Side-chain changes in a nanobody designed against a bacterial universal stress protein

The target is a bacterial universal stress protein, with the sequence MYHRILVAVENSEADRAILAHVARLAKLTGAELLLVHVADGWAARHFDELKLRESEEMKADRAYLEELRRDLTSQGFTVEARLALGDPATELIKAAADQHADLIAMSTHGHRFISDVLHGATADRVRHLVKIPVLLLRAQ

The starting nanobody, numbered sequentially along its chain, is QVQLQESGGGLVQAGGSLRLSCAASGSTSNIFSMGWYRQAPGKQREFVAISRLLSIDYAGSVKGRFTISRDNAKNTVYLQMNSLEPEDTAVYYCNVLVKGKEYWGQGTQVTVSA

Here is the predicted structure of the unmutated complex.
Amino acid sequence: MYHRILVAVENSEADRAILAHVARLAKLTGAELLLVHVADGWAARHFDELKLRESEEMKADRAYLEELRRDLTSQGFTVEARLALGDPATELIKAAADQHADLIAMSTHGHRFISDVLHGATADRVRHLVKIPVLLLRAQ
Amino acid sequence: QVQLQESGGGLVQAGGSLRLSCAASGSTSNIFSMGWYRQAPGKQREFVAISRLLSIDYAGSVKGRFTISRDNAKNTVYLQMNSLEPEDTAVYYCNVLVKGKEYWGQGTQVTVSA
Repeated sequence: MYHRILVAVENSEADRAILAHVARLAKLTGAELLLVHVADGWAARHFDELKLRESEEMKADRAYLEELRRDLTSQGFTVEARLALGDPATELIKAAADQHADLIAMSTHGHRFISDVLHGATADRVRHLVKIPVLLLRAQ
Repeated sequence: QVQLQESGGGLVQAGGSLRLSCAASGSTSNIFSMGWYRQAPGKQREFVAISRLLSIDYAGSVKGRFTISRDNAKNTVYLQMNSLEPEDTAVYYCNVLVKGKEYWGQGTQVTVSA
């Protein structure tokens, strides 16, 4: 029985499938949702070290996450959202521990492009490093 | 910057149908929601329908008669309006939310005659 599900989101239309799937799972289990987007660029990776101001990209990421939270909350779910900065696998594992998640849900892209290898690497690292279940949904 | 192009308004008799379209262009990556509002003369702008990433909502007064849909490949939202009544007469405005910013169309007139 899951109580708190961490959902890794890309902050794009691609999130539709994983969010719809996990919302159905949360309805069946009564689980709370934690949405996490990891900003992974030079500015995000060096944000604290260089004492950078939040970029327009980070502001847009926060706004999109807040709209996702509101959308799911309006459907009756208990939802929190977090923007993390840094390495996707590291930050997802950290967020899951910090928030006591008992499931991590992630998309993988089922495309035949080389970029699918990059997304798969994050999922592989998370799956190998955490002790809780990991749900992988192939985006269509 | 997002630009909105509305079309499909016009004059129709009560009981008739119209289909509104709104196409978004420009910086349209990651559109969160697209929707419709309307404003009758002398009244405040009111919500009609919205399509979000995971949900669709309608104003109670149009539920069952209006259907919102999106074509994400074209960044276009549609409003199919059936069983139109004179009370539906208004300027209909497209509303789009992208990266936390709202964008509004110029409006298209819908007139429903008795």

Nothing here was measured: all structures and effects on binding are model predictions.

The first mutant carries L54A, in CDR2 of the nanobody. The starting design has no reliable docked position, so L54 has no assignable contacts. The modeled complex suggests that L54A loosens binding. The mutant is also unplaced, and the starting design remains the parent sequence, the best so far, on which each change is made.

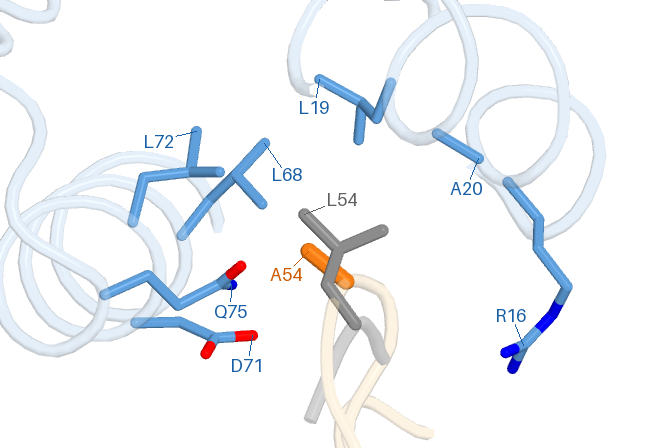
L54A near target L19, A20 and L72, with the old side chain gray, the new one orange and target residues blue. Each close-up shows one of several predicted models, with close polar atoms joined by dashes; the text follows the consensus of the predictions, so the two can differ.

L53P alters the neighboring CDR2 leucine, whose partners are equally unknown. Under L53P, predicted binding is worse. No dependable pose emerges, though proline may constrain the loop unfavorably.

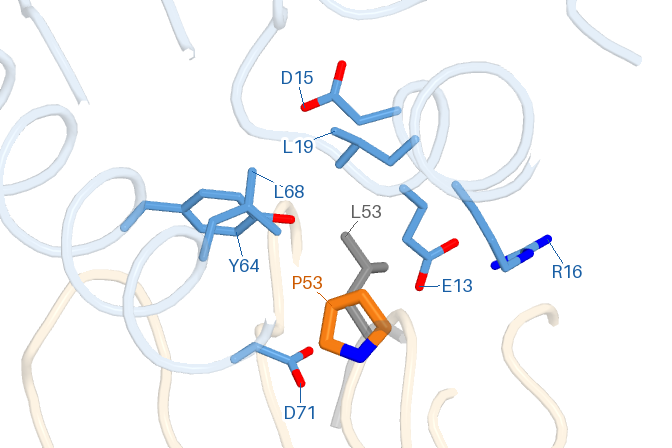
L53P near target R16, Y64 and L68.

L54W returns to the unplaced L54. Against the target, this mutant is predicted to perform worse than the parent sequence. Its placement stays uncertain, but neither a much smaller nor a much larger side chain has helped here.

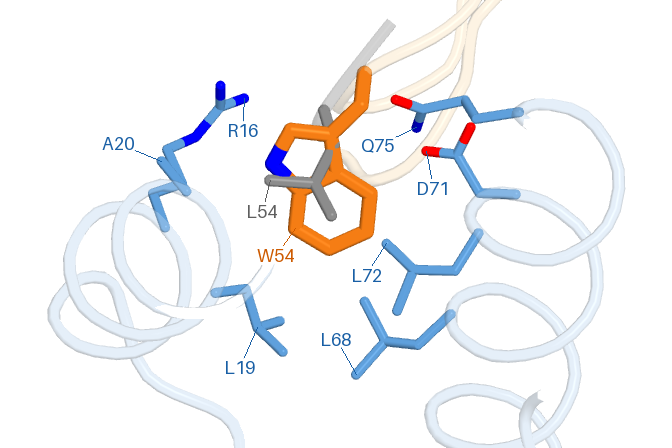
L54W near target L19, A20 and L72.

L53T replaces L53, still without known contacts, with a small polar residue. The model suggests weaker binding than for the parent sequence. There is again no settled complex to explain the result.

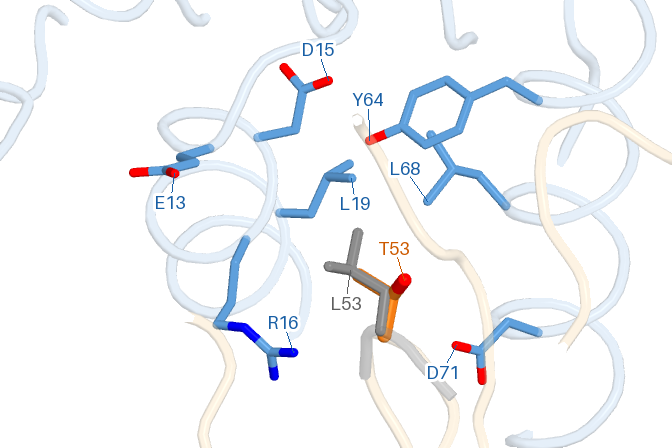
L53T near target R16, Y64 and L68.

L53Y puts an aromatic ring in place of the same leucine. With this change, predicted binding is better, and the mutant becomes the parent sequence. A defined complex now appears, in which Y53 rests against target D15, R16, Y64 and L68 and makes a backbone hydrogen bond to target D71. The broad ring probably covers nonpolar surface while its hydroxyl tolerates the charged surroundings.

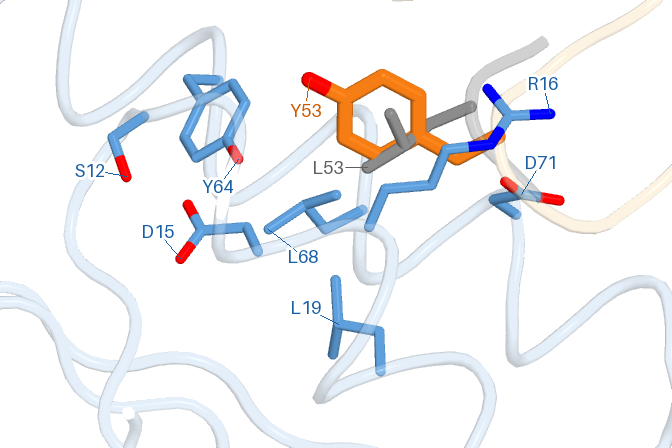
L53Y near target D15, R16, Y64 and L68.

Y53H exchanges that tyrosine, with its four packing partners and its bond to target D71, for a smaller ring. The mutant is predicted to perform far worse than the parent sequence. The defined pose disappears, which suggests that histidine is too short or too polar to serve.

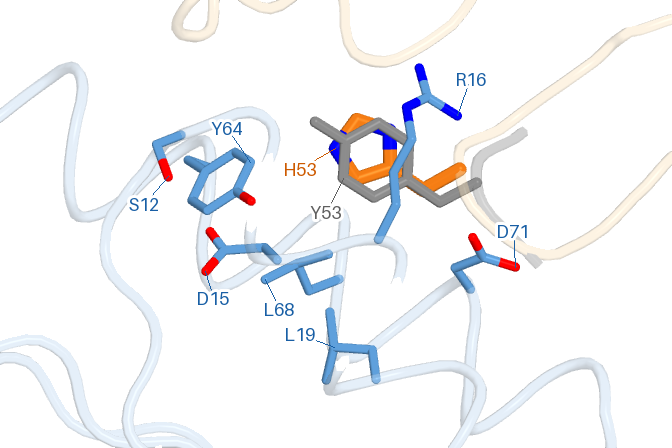
Y53H near target D15, R16, Y64 and L68.

K99Y changes a CDR3 lysine that only grazes target N11 and A60. The modeled complex suggests that binding is essentially unchanged, and K99 is kept. Y99 hydrogen-bonds to target N11 and D61 and lies against N11, A60 and Y64, while nanobody Y53 and S55 gain bonds to target Y64 and S74, respectively. However, nanobody N30 loses hydrogen bonds to target N11 and E13, so gains and losses plausibly cancel.

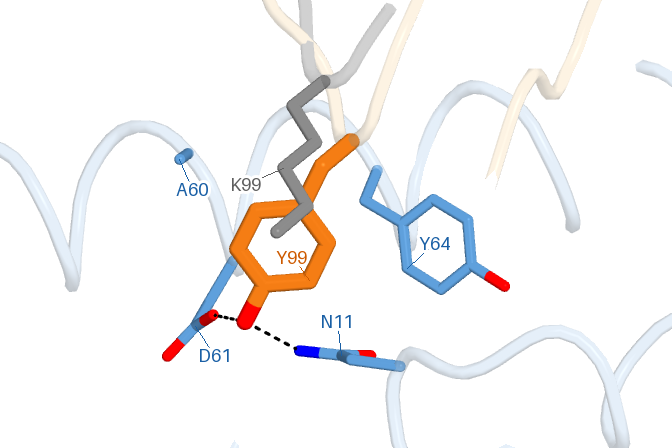
K99Y near target N11, A60, D61 and Y64.

G100A adds a methyl group to a CDR3 glycine that just brushes target A63. Under G100A, predicted binding is worse. The complex becomes uncertain, perhaps because the loop needs a backbone shape that glycine adopts most easily, or has no room for a side chain.

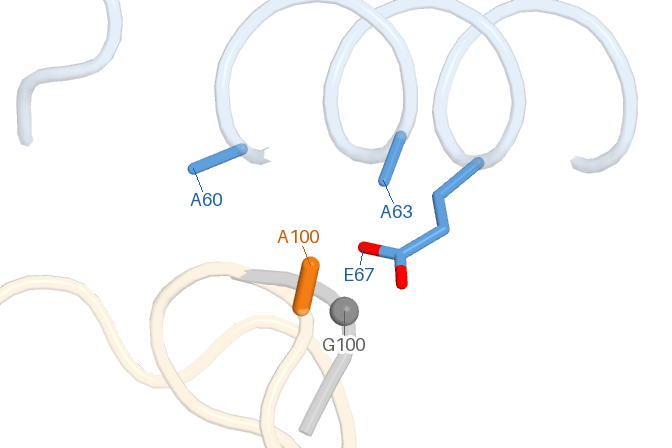
G100A near target A60, A63 and E67.

I31D places a charge in CDR1, where I31 has no consistent contact with the target. This mutant is predicted to perform far worse than the parent sequence. It has no reliable pose, and lost contacts cannot account for that. The isoleucine may instead support the loop's own structure.

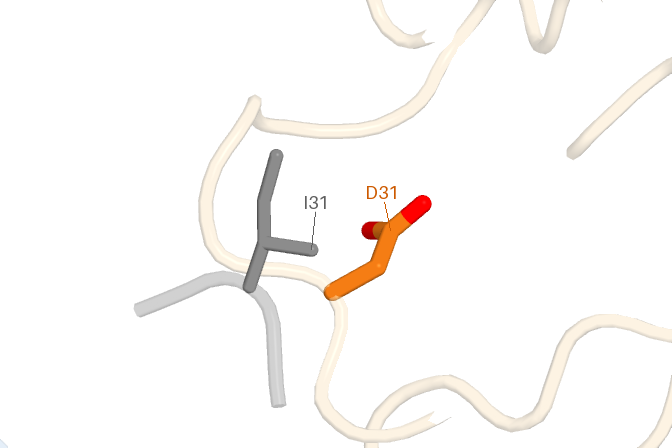
I31D, with no target residue close enough to be drawn.

R52F replaces a CDR2 arginine that lies against target D71. The model suggests that this change greatly loosens binding. The nanobody no longer docks convincingly, possibly because phenylalanine offers none of the positive charge that suits this acidic stretch of helix.

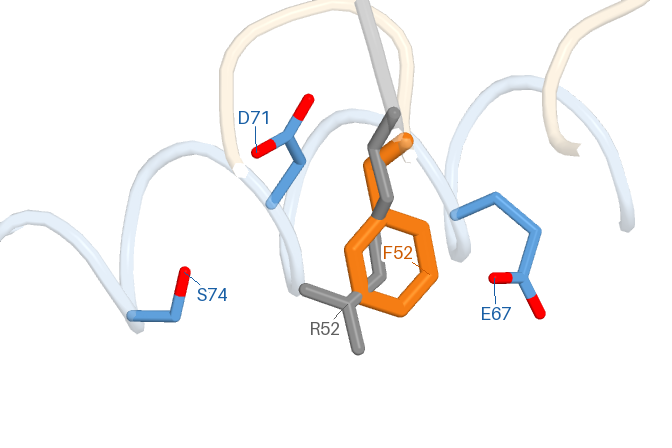
R52F near target E67, D71 and S74.

S33F enlarges a CDR1 serine that makes no lasting contact with the target. Predicted binding is better, and S33F joins L53Y in the parent sequence. F33 packs against target E67, and nanobody N30, F32 and Y53 gain packing with target N11, Y64 and L19, respectively. In exchange, N30 loses a hydrogen bond to the target E13 backbone, and nanobody L54 and S55 lose touch with target L19 and Q75. The ring probably fills a gap beside the nonpolar stem of the glutamate and slightly reseats the loops.

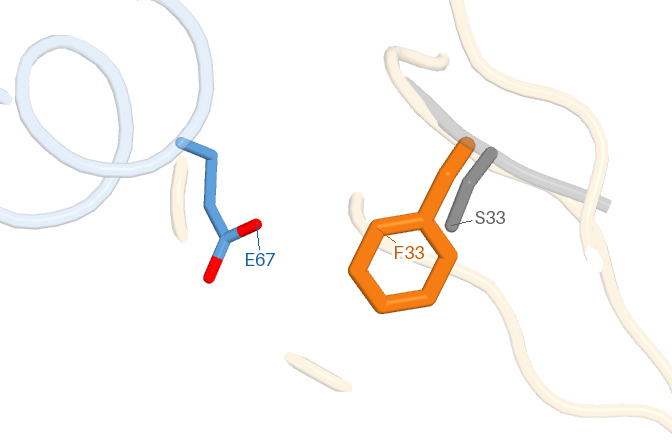
S33F near target E67.

L54D alters a leucine that now sits against target A20, D71 and L72, with a backbone hydrogen bond to D71. The mutant is predicted to perform far worse than the parent sequence. No trustworthy pose remains, as might be expected when a carboxylate enters a largely nonpolar site beside another aspartate.

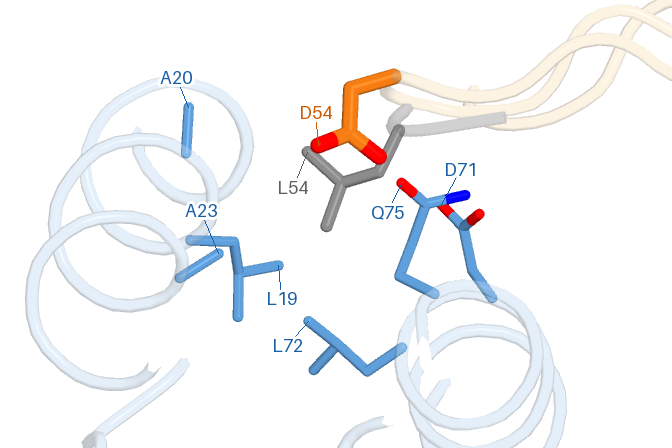
L54D, laid onto the parent's pose, near target A20, D71 and L72.

Y53R replaces the tyrosine, which now contacts target D15, R16, L19 and L68 and retains its backbone bond to D71. The model suggests much looser binding. The docking becomes unreliable. Arginine is long enough, but its charge would probably lie near target R16 and two leucines, a poor substitute for the ring.

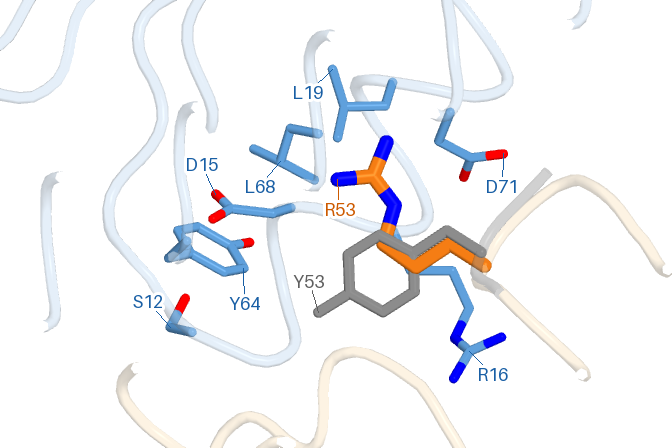
Y53R, laid onto the parent's pose, near target D15, R16, L19 and L68.

L54Q puts a neutral amide in place of the leucine that meets target A20, D71 and L72. Under L54Q, predicted binding is far worse. The pose is lost here too, implying that this site disfavors polar groups even when they are uncharged.

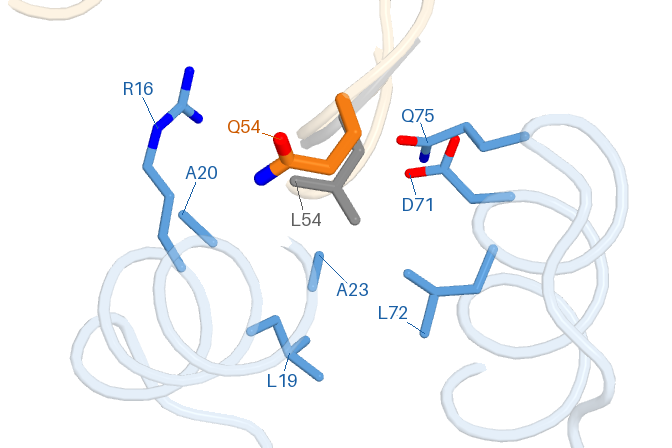
L54Q near target L19, A20 and L72.

L54F gives the same position, with the same three target partners, a phenyl ring. This mutant is predicted to perform far better and becomes the parent sequence. F54 keeps the leucine's contacts, adds packing with target L19 and Q75, and makes a second backbone hydrogen bond, to Q75. The ring appears to fill the space between two target helices. Tryptophan may have been too bulky, although it was tried only in the starting design.

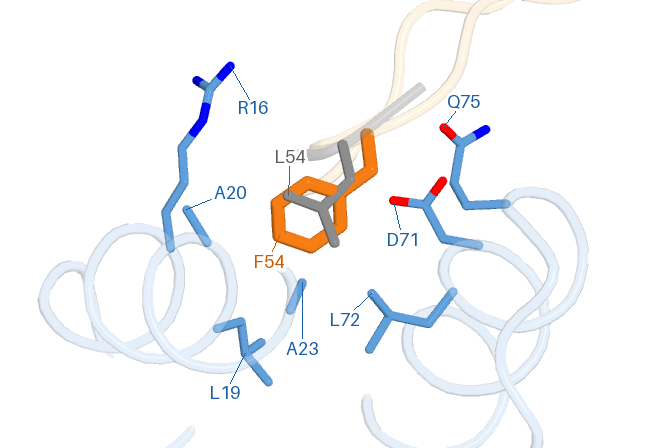
L54F near target L19, A20, D71, L72 and Q75.

F54I swaps that ring, which touches target L19, A20, D71, L72 and Q75, for a branched aliphatic group. The modeled complex suggests that F54I greatly loosens binding. I54 reaches the same five residues but lacks the bond to Q75, which nanobody S55 now touches. Nanobody K99 also loses its hydrogen bonds to target N11. Hydrophobicity alone seems insufficient, and the flat ring may seat the whole nanobody better.

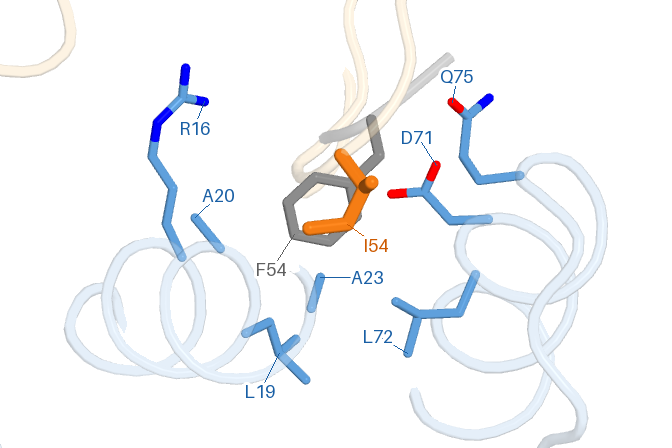
F54I near target L19, A20, D71, L72 and Q75.

L97E changes a CDR3 leucine that leans on target E67. Under L97E, predicted binding is far worse. E97 brings a negative charge close to that glutamate, nanobody F33 loses its contact with it, and nanobody K99 loses its bonds to target N11. Repulsion is the likely cause.

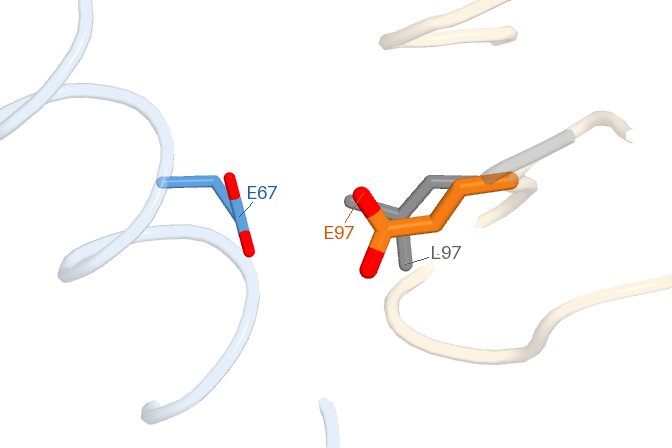
L97E near target E67.

G100Y places a large ring on the glycine, which now lightly touches target N11, A60, A63 and Y64. The mutant is predicted to perform far worse than the parent sequence. As with alanine, no reliable complex forms, consistent with a need for glycine's flexibility or small size.

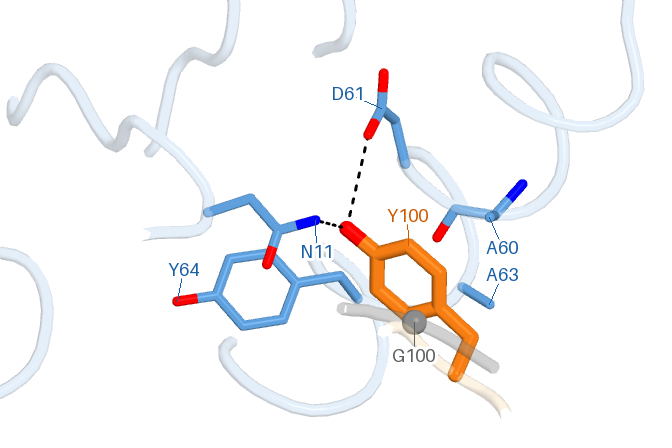
G100Y near target N11, A60, A63 and Y64.

The best design carries S33F+L53Y+L54F, has a confidently modeled interface and is predicted to bind far better than the starting nanobody. Its sequence is QVQLQESGGGLVQAGGSLRLSCAASGSTSNIFFMGWYRQAPGKQREFVAISRYFSIDYAGSVKGRFTISRDNAKNTVYLQMNSLEPEDTAVYYCNVLVKGKEYWGQGTQVTVSA

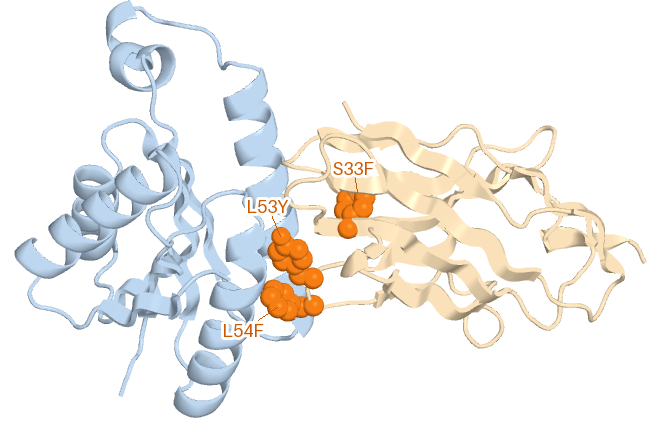
The final complex, with the target pale blue, the nanobody pale orange and the changed side chains as orange spheres.

The predictions favor an interface centered on CDR2. Nanobody position 54 does best with phenylalanine, set among target L19, A20, L72 and Q75, and position 53 with tyrosine, against target R16 and L68. Target D71 acts as a hub, forming hydrogen bonds with nanobody residues 53 to 55 and lying against nanobody F32 and R52, where arginine is preferred to phenylalanine. Target E67 is best met by the nonpolar F33 and L97 of the nanobody. At the edge, nanobody N30 and K99 hydrogen-bond to target N11, and position 99 also accepts tyrosine.

The predictions disfavor polar, charged or aliphatic replacements for F54, proline, threonine, histidine or arginine at position 53, and acidic residues at positions 31 and 97. They also favor leaving nanobody G100 without a side chain. Overall, the modeled target rewards well-fitted aromatic rings along its helices, with no added negative charge near E67 or D71.